# Side-chain replacements in a nanobody designed against ribonuclease H

The starting design is a nanobody (VHH) with no reliably predicted position on its target, ribonuclease H from Idiomarina loihiensis.

Target sequence: MSNSKTVHLYTDGSCLGNPGPGGYGAVLEYGKHHKELSQGYRLTTNNRMEMLATIAGLRELKRSCHVILTTDSQYVKQGVEQWMHRWKQNGWRTSARKAVKNKDLWQQLDEEVNRHKVEWKWIKGHSGHKQNERCDELARDAATREPMLEDEGFGGE

Starting nanobody: QVQLVESGGGSVQAGGSLRLSCAASGRTDSIDWMAWFRQAPGKERENVAVILWGKDRTYYAESVKGRFTISRDNAKNTVYLQMNSLKPEDTAVYYCAALALEVRPGGLYAGTLYWGQGTQVTVSS

A model of the two together, with the target as the first chain:
């Protein structure tokens, strides 16, 4: 790809019962190219699927890109805009010195975001956006169909 | 191919206890995990507790931690939910669920989620 190509990335996650079976969906668009990603997980959470959608979508890009990333995830929004700044400064720990919840995925997201120039578009869920609706379909289908992976970083004790 | 039958629901005063049972039958050797979900009127169905089949791991919704205990009896293919210190907000239809897995070529898994018919739990103040 030539320099300064803009990629549109749309993401969504789904999880039944939270925790429960879940999946993510992502749609990448640039120029004439259209690519869909999805993956199911046998026991996970909605927030982890929303995070994995963004991670997987960004990771699909093999070189640095300008990425317009559209998602309805308030959890990802709060992490990106507020929480990660503090966590990166304090070694990824809460004020009680315990590990940050979903630390494994936050670290992966930080790594992928730093590989690209990411412009975030936060949208309201179920607002009629075509690509977001497609991601929702992909996520729900993945949550109920094969193949299903283990979310090894999901650990509630 | 998996059938789930709940029992043990009923009415109880706040602060009381109930024990729910879920008997699994059919192809129970394929079960990866079992769980209890609940649905209150006008609300979405929510996970209450999960037990991994054959592992020593459980998960609980924050609203029930310390009050509810999920357990199993492998000989009977039965999962229990011991509900203590019940509150009016625990009133709901409780559903047993099981995720059954099939191994596919390449070491991948296909999953099917099975549900029981539900059992009513009513907690009066």
């Amino acid at each position: 790809m030539s320099n300064s190509k803009t990629v549109h990335l749309y993401t969504d996650g789904s999880c039944l019962g939270n925790p429960g079976p879940g999946g993510y969906g992502a749609v990448l668009e640039y120029g004439k190219h259209h690519k869909e990603l999805s993956q199911g997980y046998r026991l996970t959470t909605n927030n982890r699927m929303e995070m994995l959608a963004t991670i997987a979508g960004l990771r699909e890009l093999k070189r640095s890109c300008h990425v317009i990333l559209t998602t309805d995830s308030q959890y990802v929004k709060q992490g990106v805009e507020q929480w990660m700044h503090r966590w990166k400064q304090n070694g990824w720990r809460t004020s009680a010195r315990k590990a940050v919840k979903n630390k494994d995925l936050w670290q992966q997201l930080d790594e992928e975001v730093n590989r690209h120039k990411v412009e975030w578009k936060w949208i309201k869920g179920h607002s009629g956006h075509k690509q977001n609706e497609r991601c929702d379909e992909l996520a729900r289908d993945a949550a109920t169909r094969e193949p299903m992976l283990e979310d090894e970083g999901f650990g509630g004790e | 191919q998996v059938q789930l039958v709940e029992s043990g629901g009923g009415s109880v005063q706040a602060g009381g206890s109930l024990r729910l049972s879920c008997a699994a039958s059919g192809r129970t050797d394929s079960i990866d995990w079992m769980a209890w979900f609940r649905q209150a009127p006008g609300k979405e169905r929510e996970n209450v507790a999960v037990i991994l089949w054959g592992k020593d791991r459980t998960y609980y919704a924050e609203s029930v931690k310390g009050r509810f205990t999920i357990s199993r009896d492998n000989a009977k293919n039965t999962v229990y939910l011991q509900m203590n210190s019940l509150k009016p907000e625990d009133t709901a239809v409780y559903y047993c669920a099981a995720l059954a897995l099939e191994v596919r070529p390449g070491g991948l898994y296909a999953g099917t989620l099975y549900w029981g018919q539900g059992t009513q739990v009513t907690v009066s103040s």

Numbering runs sequentially along each chain and follows no antibody scheme. All structures and outcomes here come from computation, not from experiment. Each step modifies the baseline, meaning the best design so far, and is compared with it. Residues belong to the binder unless marked as the target's.

## The three binding loops

Step 1 pairs D32->Q in CDR1 with L108->S in CDR3, and the predicted binding outlook is negative. The pair removes a negative charge and a hydrophobic side chain, but neither design docks reliably enough to show which matters.

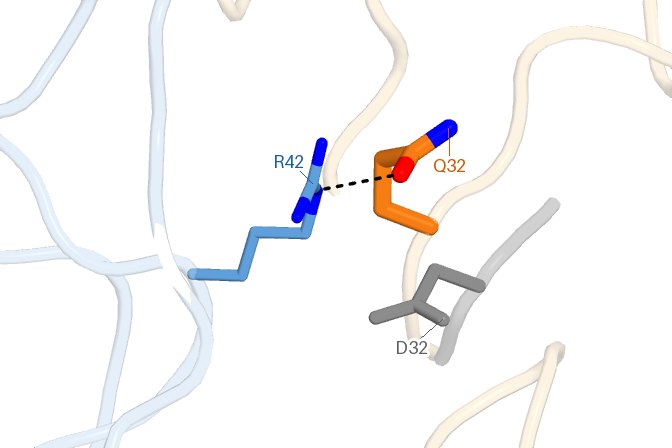
D32->Q near target R42, with the old side chain in gray, the new one in orange and the target in blue. Here and below, any dashes link polar atoms that lie close in one sampled model; a bond that most other predictions lack is treated as absent in the text.

Step 2 tests Y59->F in CDR2, giving a binder predicted to be looser than the baseline. Only a hydroxyl is removed, which suggests that this group is useful, although no partner for it can be assigned.

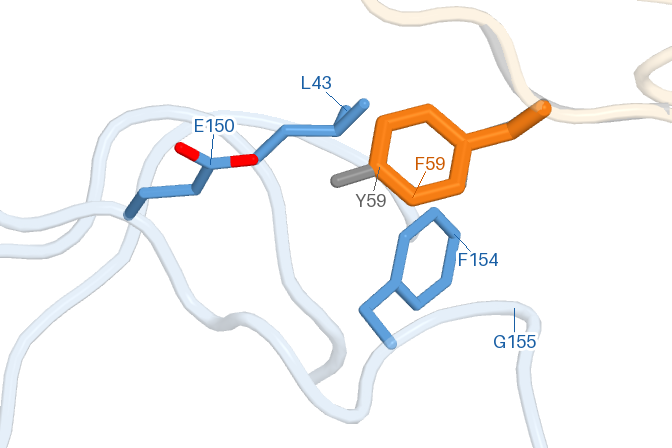
Y59->F with target L43, E150, F154 and G155, the old binder laid onto the new pose.

Carrying G111->S in CDR3, the binder of step 3 forms a weaker modelled interaction than the baseline. Serine adds a polar group and restricts the backbone, but with the placement uncertain, the cause stays open.

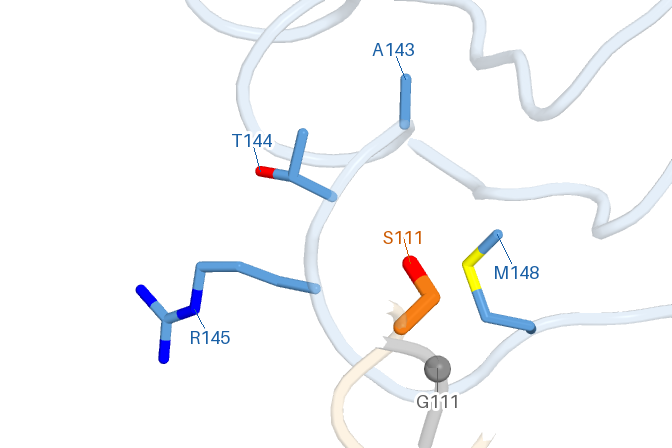
G111->S beside target A143, T144, R145 and M148.

In step 4, the variant with D32->G and the CDR3 replacement R104->L is predicted to bind worse than the baseline. Losing D32 again accompanies a decline, though again alongside a second change and without dependable contacts.

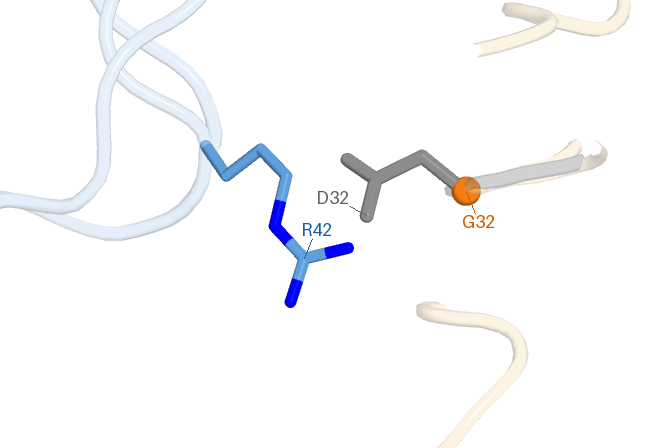
D32->G near target R42, with the old binder superposed on the new pose.

When Y59->T and R104->Y are applied in step 5, predicted binding goes down. CDR2 loses an aromatic ring while CDR3 trades a charge for one. The docking remains unresolved, and the starting design is still the baseline.

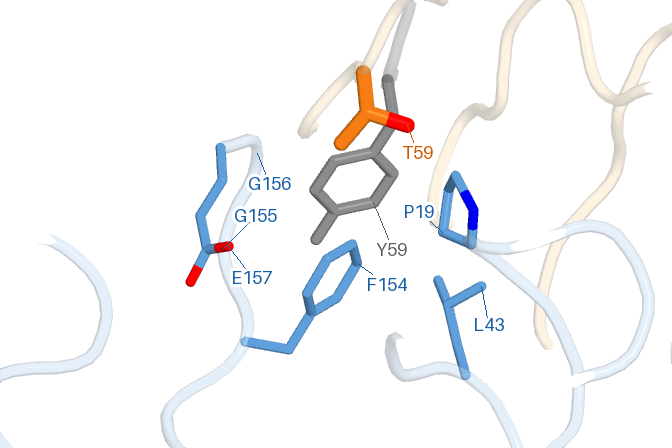
Y59->T with target P19, L43 and F154 to E157.

Step 6 combines L52->I in CDR2 with A110->T in CDR3, and the computed outlook is positive. The nanobody now takes a defined position, with I52 against target L43 and T110 against target E146. Both new side chains branch close to the backbone and may steady their loops, but their contributions cannot be separated. This variant becomes the baseline.

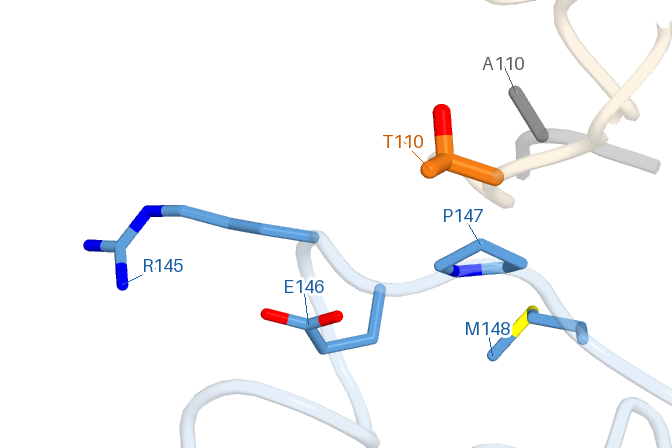
A110->T beside target R145, E146, P147 and M148.

## CDR2, CDR3 and the target's C-terminal stretch

Step 7 introduces Y59->K and T110->S, giving a binder predicted to be far looser than the baseline. Beforehand, Y59 rests on target F154 and T110 on target E146; afterwards, the nanobody has no reliable placement. Lysine is plausibly a poor substitute for a ring against phenylalanine, and serine lacks threonine's methyl group, so either could be responsible.

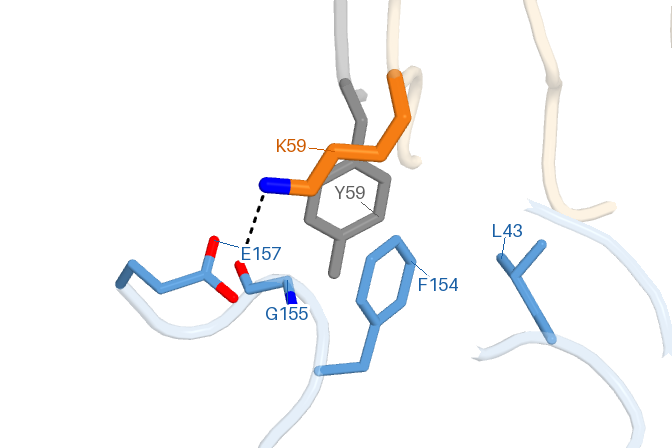
Y59->K with target L43, F154, G155 and E157.

Carrying L108->G, the binder of step 8 forms a modelled interaction that roughly matches the baseline's. Leucine lies against target P147, whereas glycine only grazes it, suggesting that this packing is worth little overall. The baseline keeps L108.

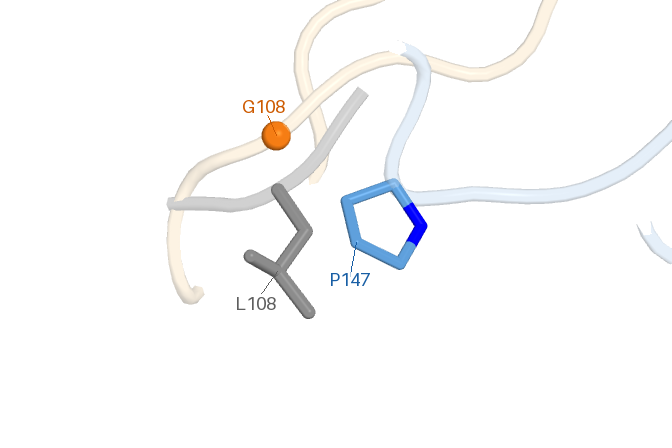
L108->G next to target P147.

In step 9, the variant with Y59->I and G111->S is predicted to bind much like the baseline. Isoleucine preserves the nonpolar contact with target F154 and also reaches target G155. Where G111 only brushes target T144 and M148, S111 hydrogen-bonds to the backbone of target A143 and makes a main-chain bond with target T144. Binder Y109 switches its backbone partner from target M148 to target E146. These changes bring no net advantage, and neither replacement is kept.

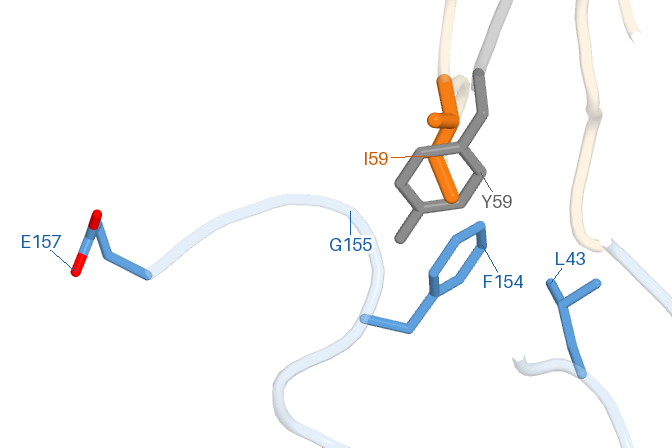
Y59->I with target L43, F154, G155 and E157.

When R57->I is applied to CDR2 in step 10, expected binding goes down. R57 makes only glancing contact with target F154 and G155, yet the variant no longer docks reliably. Such slight contacts do not explain the decline.

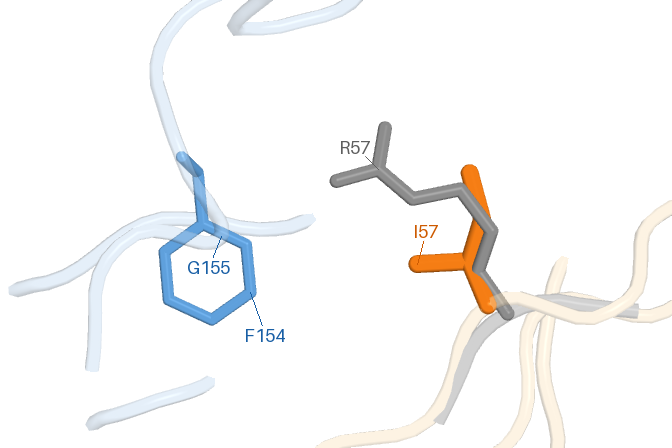
R57->I near target F154 and G155, with the variant laid onto the earlier design's pose.

Step 11 makes Y109->F in CDR3, and the predicted outlook is negative. Y109 shares a main-chain hydrogen bond with target M148, while the variant's placement is uncertain. Phenylalanine could make the same bond, so the hydroxyl appears to have a role that this contact does not reveal.

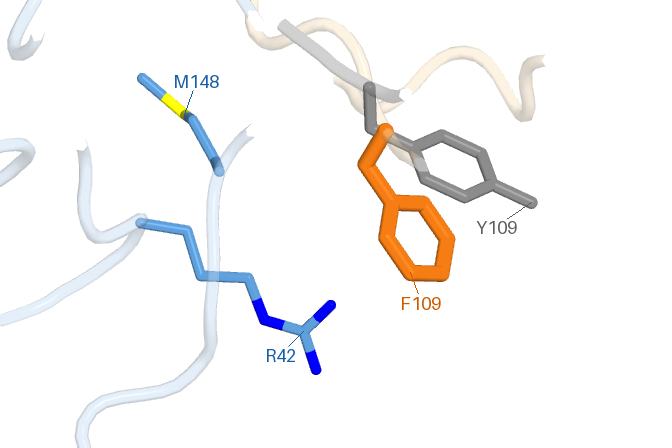
Y109->F with target R42 and M148.

## CDR3 around target P21, R42 and T144 to M148

Step 12 joins V103->R and G111->A, both in CDR3, giving a binder predicted to be tighter than the baseline. Position 103 has no persistent target contact before or after. A111 turns glycine's light touch on target T144 and M148 into a main-chain hydrogen bond with target T144, perhaps because alanine narrows the loop's choice of conformations.

The whole nanobody also shifts. Binder E62 gains a salt bridge with target K98, L108 settles against target E146, and K55 comes near the similarly charged target R42. Packing is lost between W33 and target P21, I52 and target L43, and L101 and target R42. Neither replacement can take the credit alone, and both enter the baseline.

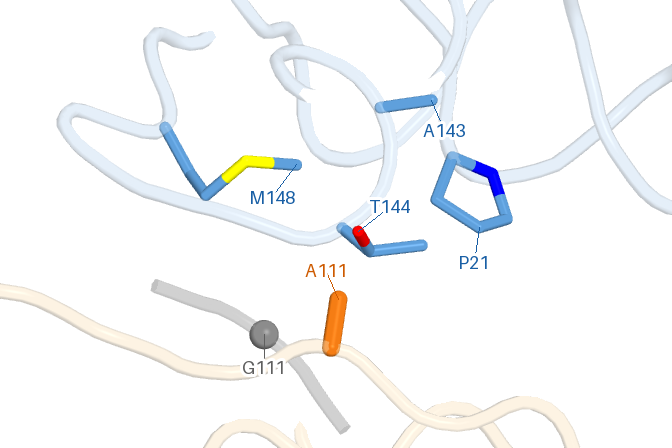
G111->A among target P21, A143, T144 and M148.

Carrying L99->I and A100->G in CDR3, the binder of step 13 forms a much weaker modelled interaction than the baseline. L99 lies against target P21 and R42, but I99 retains only the proline contact. Position 100 has no lasting contact in either form. Elsewhere, F37 leaves target G17, L108 leaves target E146, and the bridge from E62 to target K98 breaks. New contacts from W33, I52 and R57 to target P19, L43 and E152, respectively, do not compensate. Altered branching next to a more flexible backbone may unsettle the base of the loop.

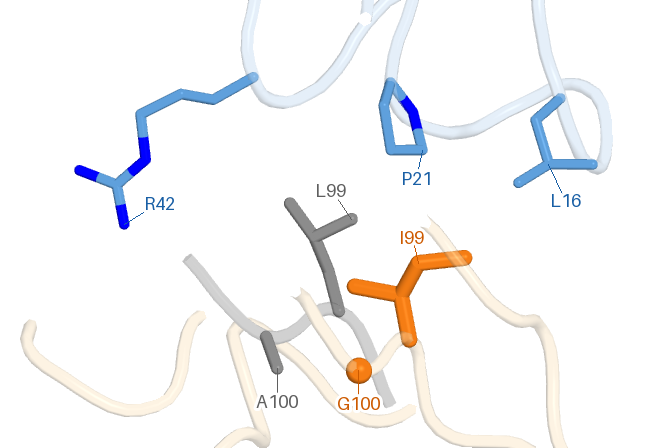
L99->I and A100->G with target L16, P21 and R42.

In step 14, the L108->G variant is predicted to bind far better than the baseline, and it is carried forward. Leucine presses against target E146, which glycine scarcely reaches. Neighbouring Y109 now packs against target M148 and hydrogen-bonds to its backbone, L101 regains target R42, and K55 moves away from that positive charge. Removing bulk and freeing the backbone probably lets the loop seat more closely. The same replacement is neutral in step 8, so its value depends on the background created by V103->R and G111->A.

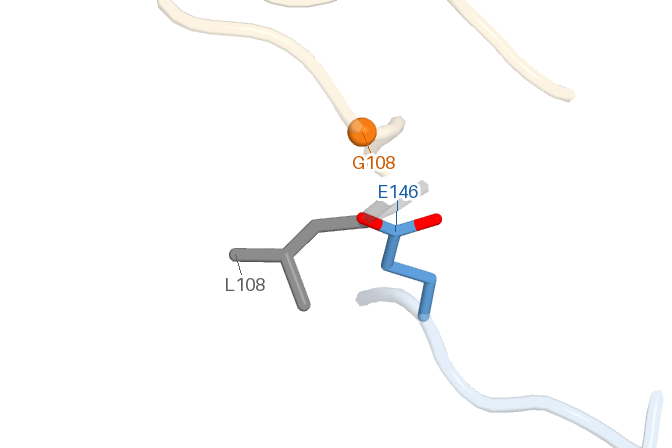
L108->G next to target E146.

## The loops along target T144 to G155

When R57->L and the CDR3 replacement G107->D are applied in step 15, predicted binding falls sharply. In the baseline, R57 forms a salt bridge with target E150 and G107 skims target E146; the variant has no dependable position. Leucine cannot keep the bridge, and aspartate brings negative charge toward an acidic stretch while limiting backbone freedom. Either effect could contribute.

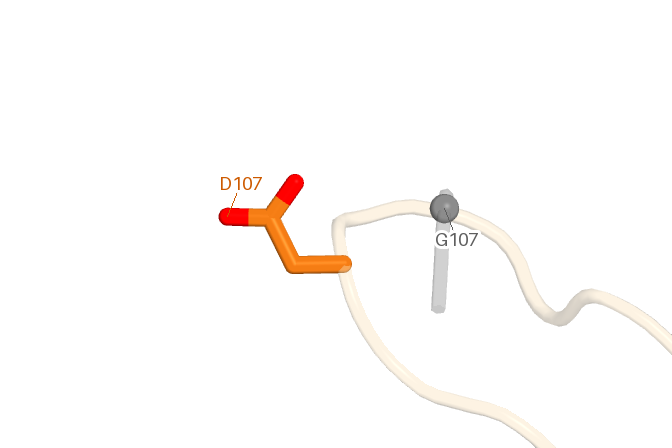
G107->D, with no target residue close enough to be drawn.

Step 16 combines Y59->I with A111->H, and the computed outlook is strongly negative. I59 keeps tyrosine's contacts with target F154 and G155. H111 retains alanine's main-chain bond with target T144 and its contact with target M148, but trades packing against target T144 for target R42 and adds a hydrogen bond to target E146.

CDR2 gains contacts with target L43, E152 and F154. However, R57 loses its bridge to target E150, L101 leaves target R42, and Y109 loses its main-chain bond with target E146. The bulky histidine may displace more valuable interactions than it makes, although Y59->I could share the blame.

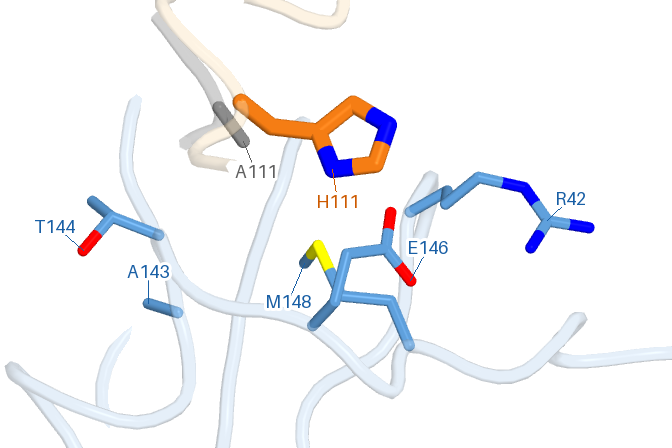
A111->H among target R42, A143, T144, E146 and M148.

Step 17 introduces L101->F and G108->S in CDR3, giving a binder predicted to be looser than the baseline. F101 keeps leucine's contact with target R42 and extends to target E146 and M148, while S108 loses glycine's faint contact with target E146. Y109 gives up its packing and hydrogen bond with target M148. The new ring may compete with Y109 for that surface, or serine may disfavor a turn that glycine allows.

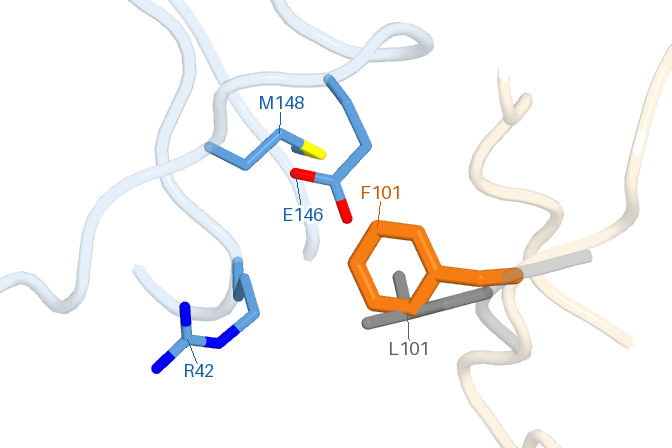
L101->F with target R42, E146 and M148.

Carrying Y109->W and T110->A, the binder of step 18 forms a far weaker modelled interaction than the baseline. W109 still lies against target M148 but lacks tyrosine's packing with target E146 and its hydrogen bonds to the target backbone. Position 110 only brushes target T144 and R145 in either form, and A111 moves from target M148 to P147. A poor fit of the larger ring is a reasonable inference, though T110->A is not tested alone.

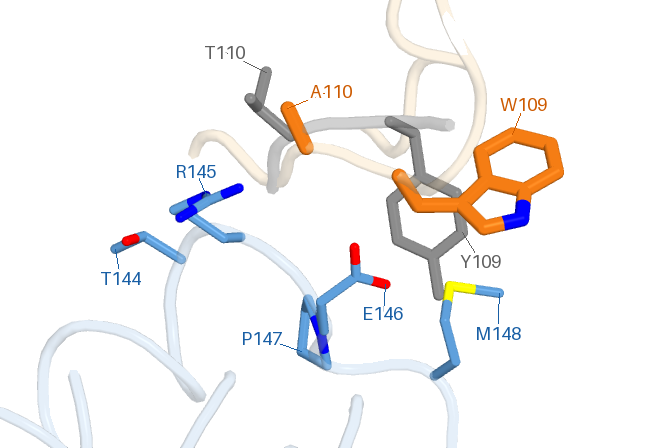
Y109->W and T110->A along target T144 to M148.

## The whole interface

The best design is that of step 14, which carries L52->I, V103->R, L108->G, A110->T and G111->A. It is predicted to bind far better than the starting design, with a confidently modelled interface.

Final nanobody: QVQLVESGGGSVQAGGSLRLSCAASGRTDSIDWMAWFRQAPGKERENVAVIIWGKDRTYYAESVKGRFTISRDNAKNTVYLQMNSLKPEDTAVYYCAALALERRPGGGYTATLYWGQGTQVTVSS

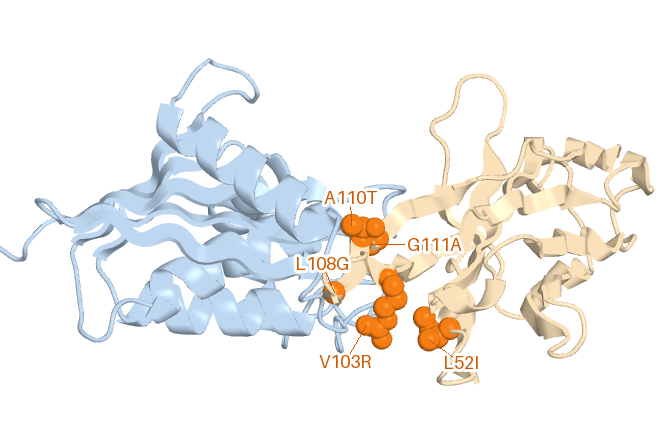
The final complex, with the target in pale blue, the binder in pale orange and side chains that differ from the start as orange spheres.

The predictions favor a broad, mostly nonpolar surface over the target loop from L16 to P21 and nearby target L43. Binder W33, V50 and L99 supply it together with framework residues F37, N47, L113 and W115. Target R42 suits a mixed environment, with a salt bridge from D32, packing from L99 and L101, and a hydrogen bond from W33 to its backbone. Complementary charges add to this: K55 and R57 pair with target E150, and E62 with target K98. Binder R104 remains near the like charge of target R145, but no step tests its replacement alone.

Along target T144 to M148, the predictions favor a CDR3 that can hydrogen-bond backbone to backbone, with glycine at 108 in the final pose, tyrosine at 109 and a compact alanine at 111. Against target F154 and G155 they favor keeping tyrosine at 59, although isoleucine is tolerated in one pairing. They argue against removing the hydroxyl of Y59 or Y109, or making R57 hydrophobic. On the weaker evidence of paired replacements, they also disfavor losing D32, disturbing L99 and A100, placing an acid at 107, and adding bulk at 101, 109 or 111.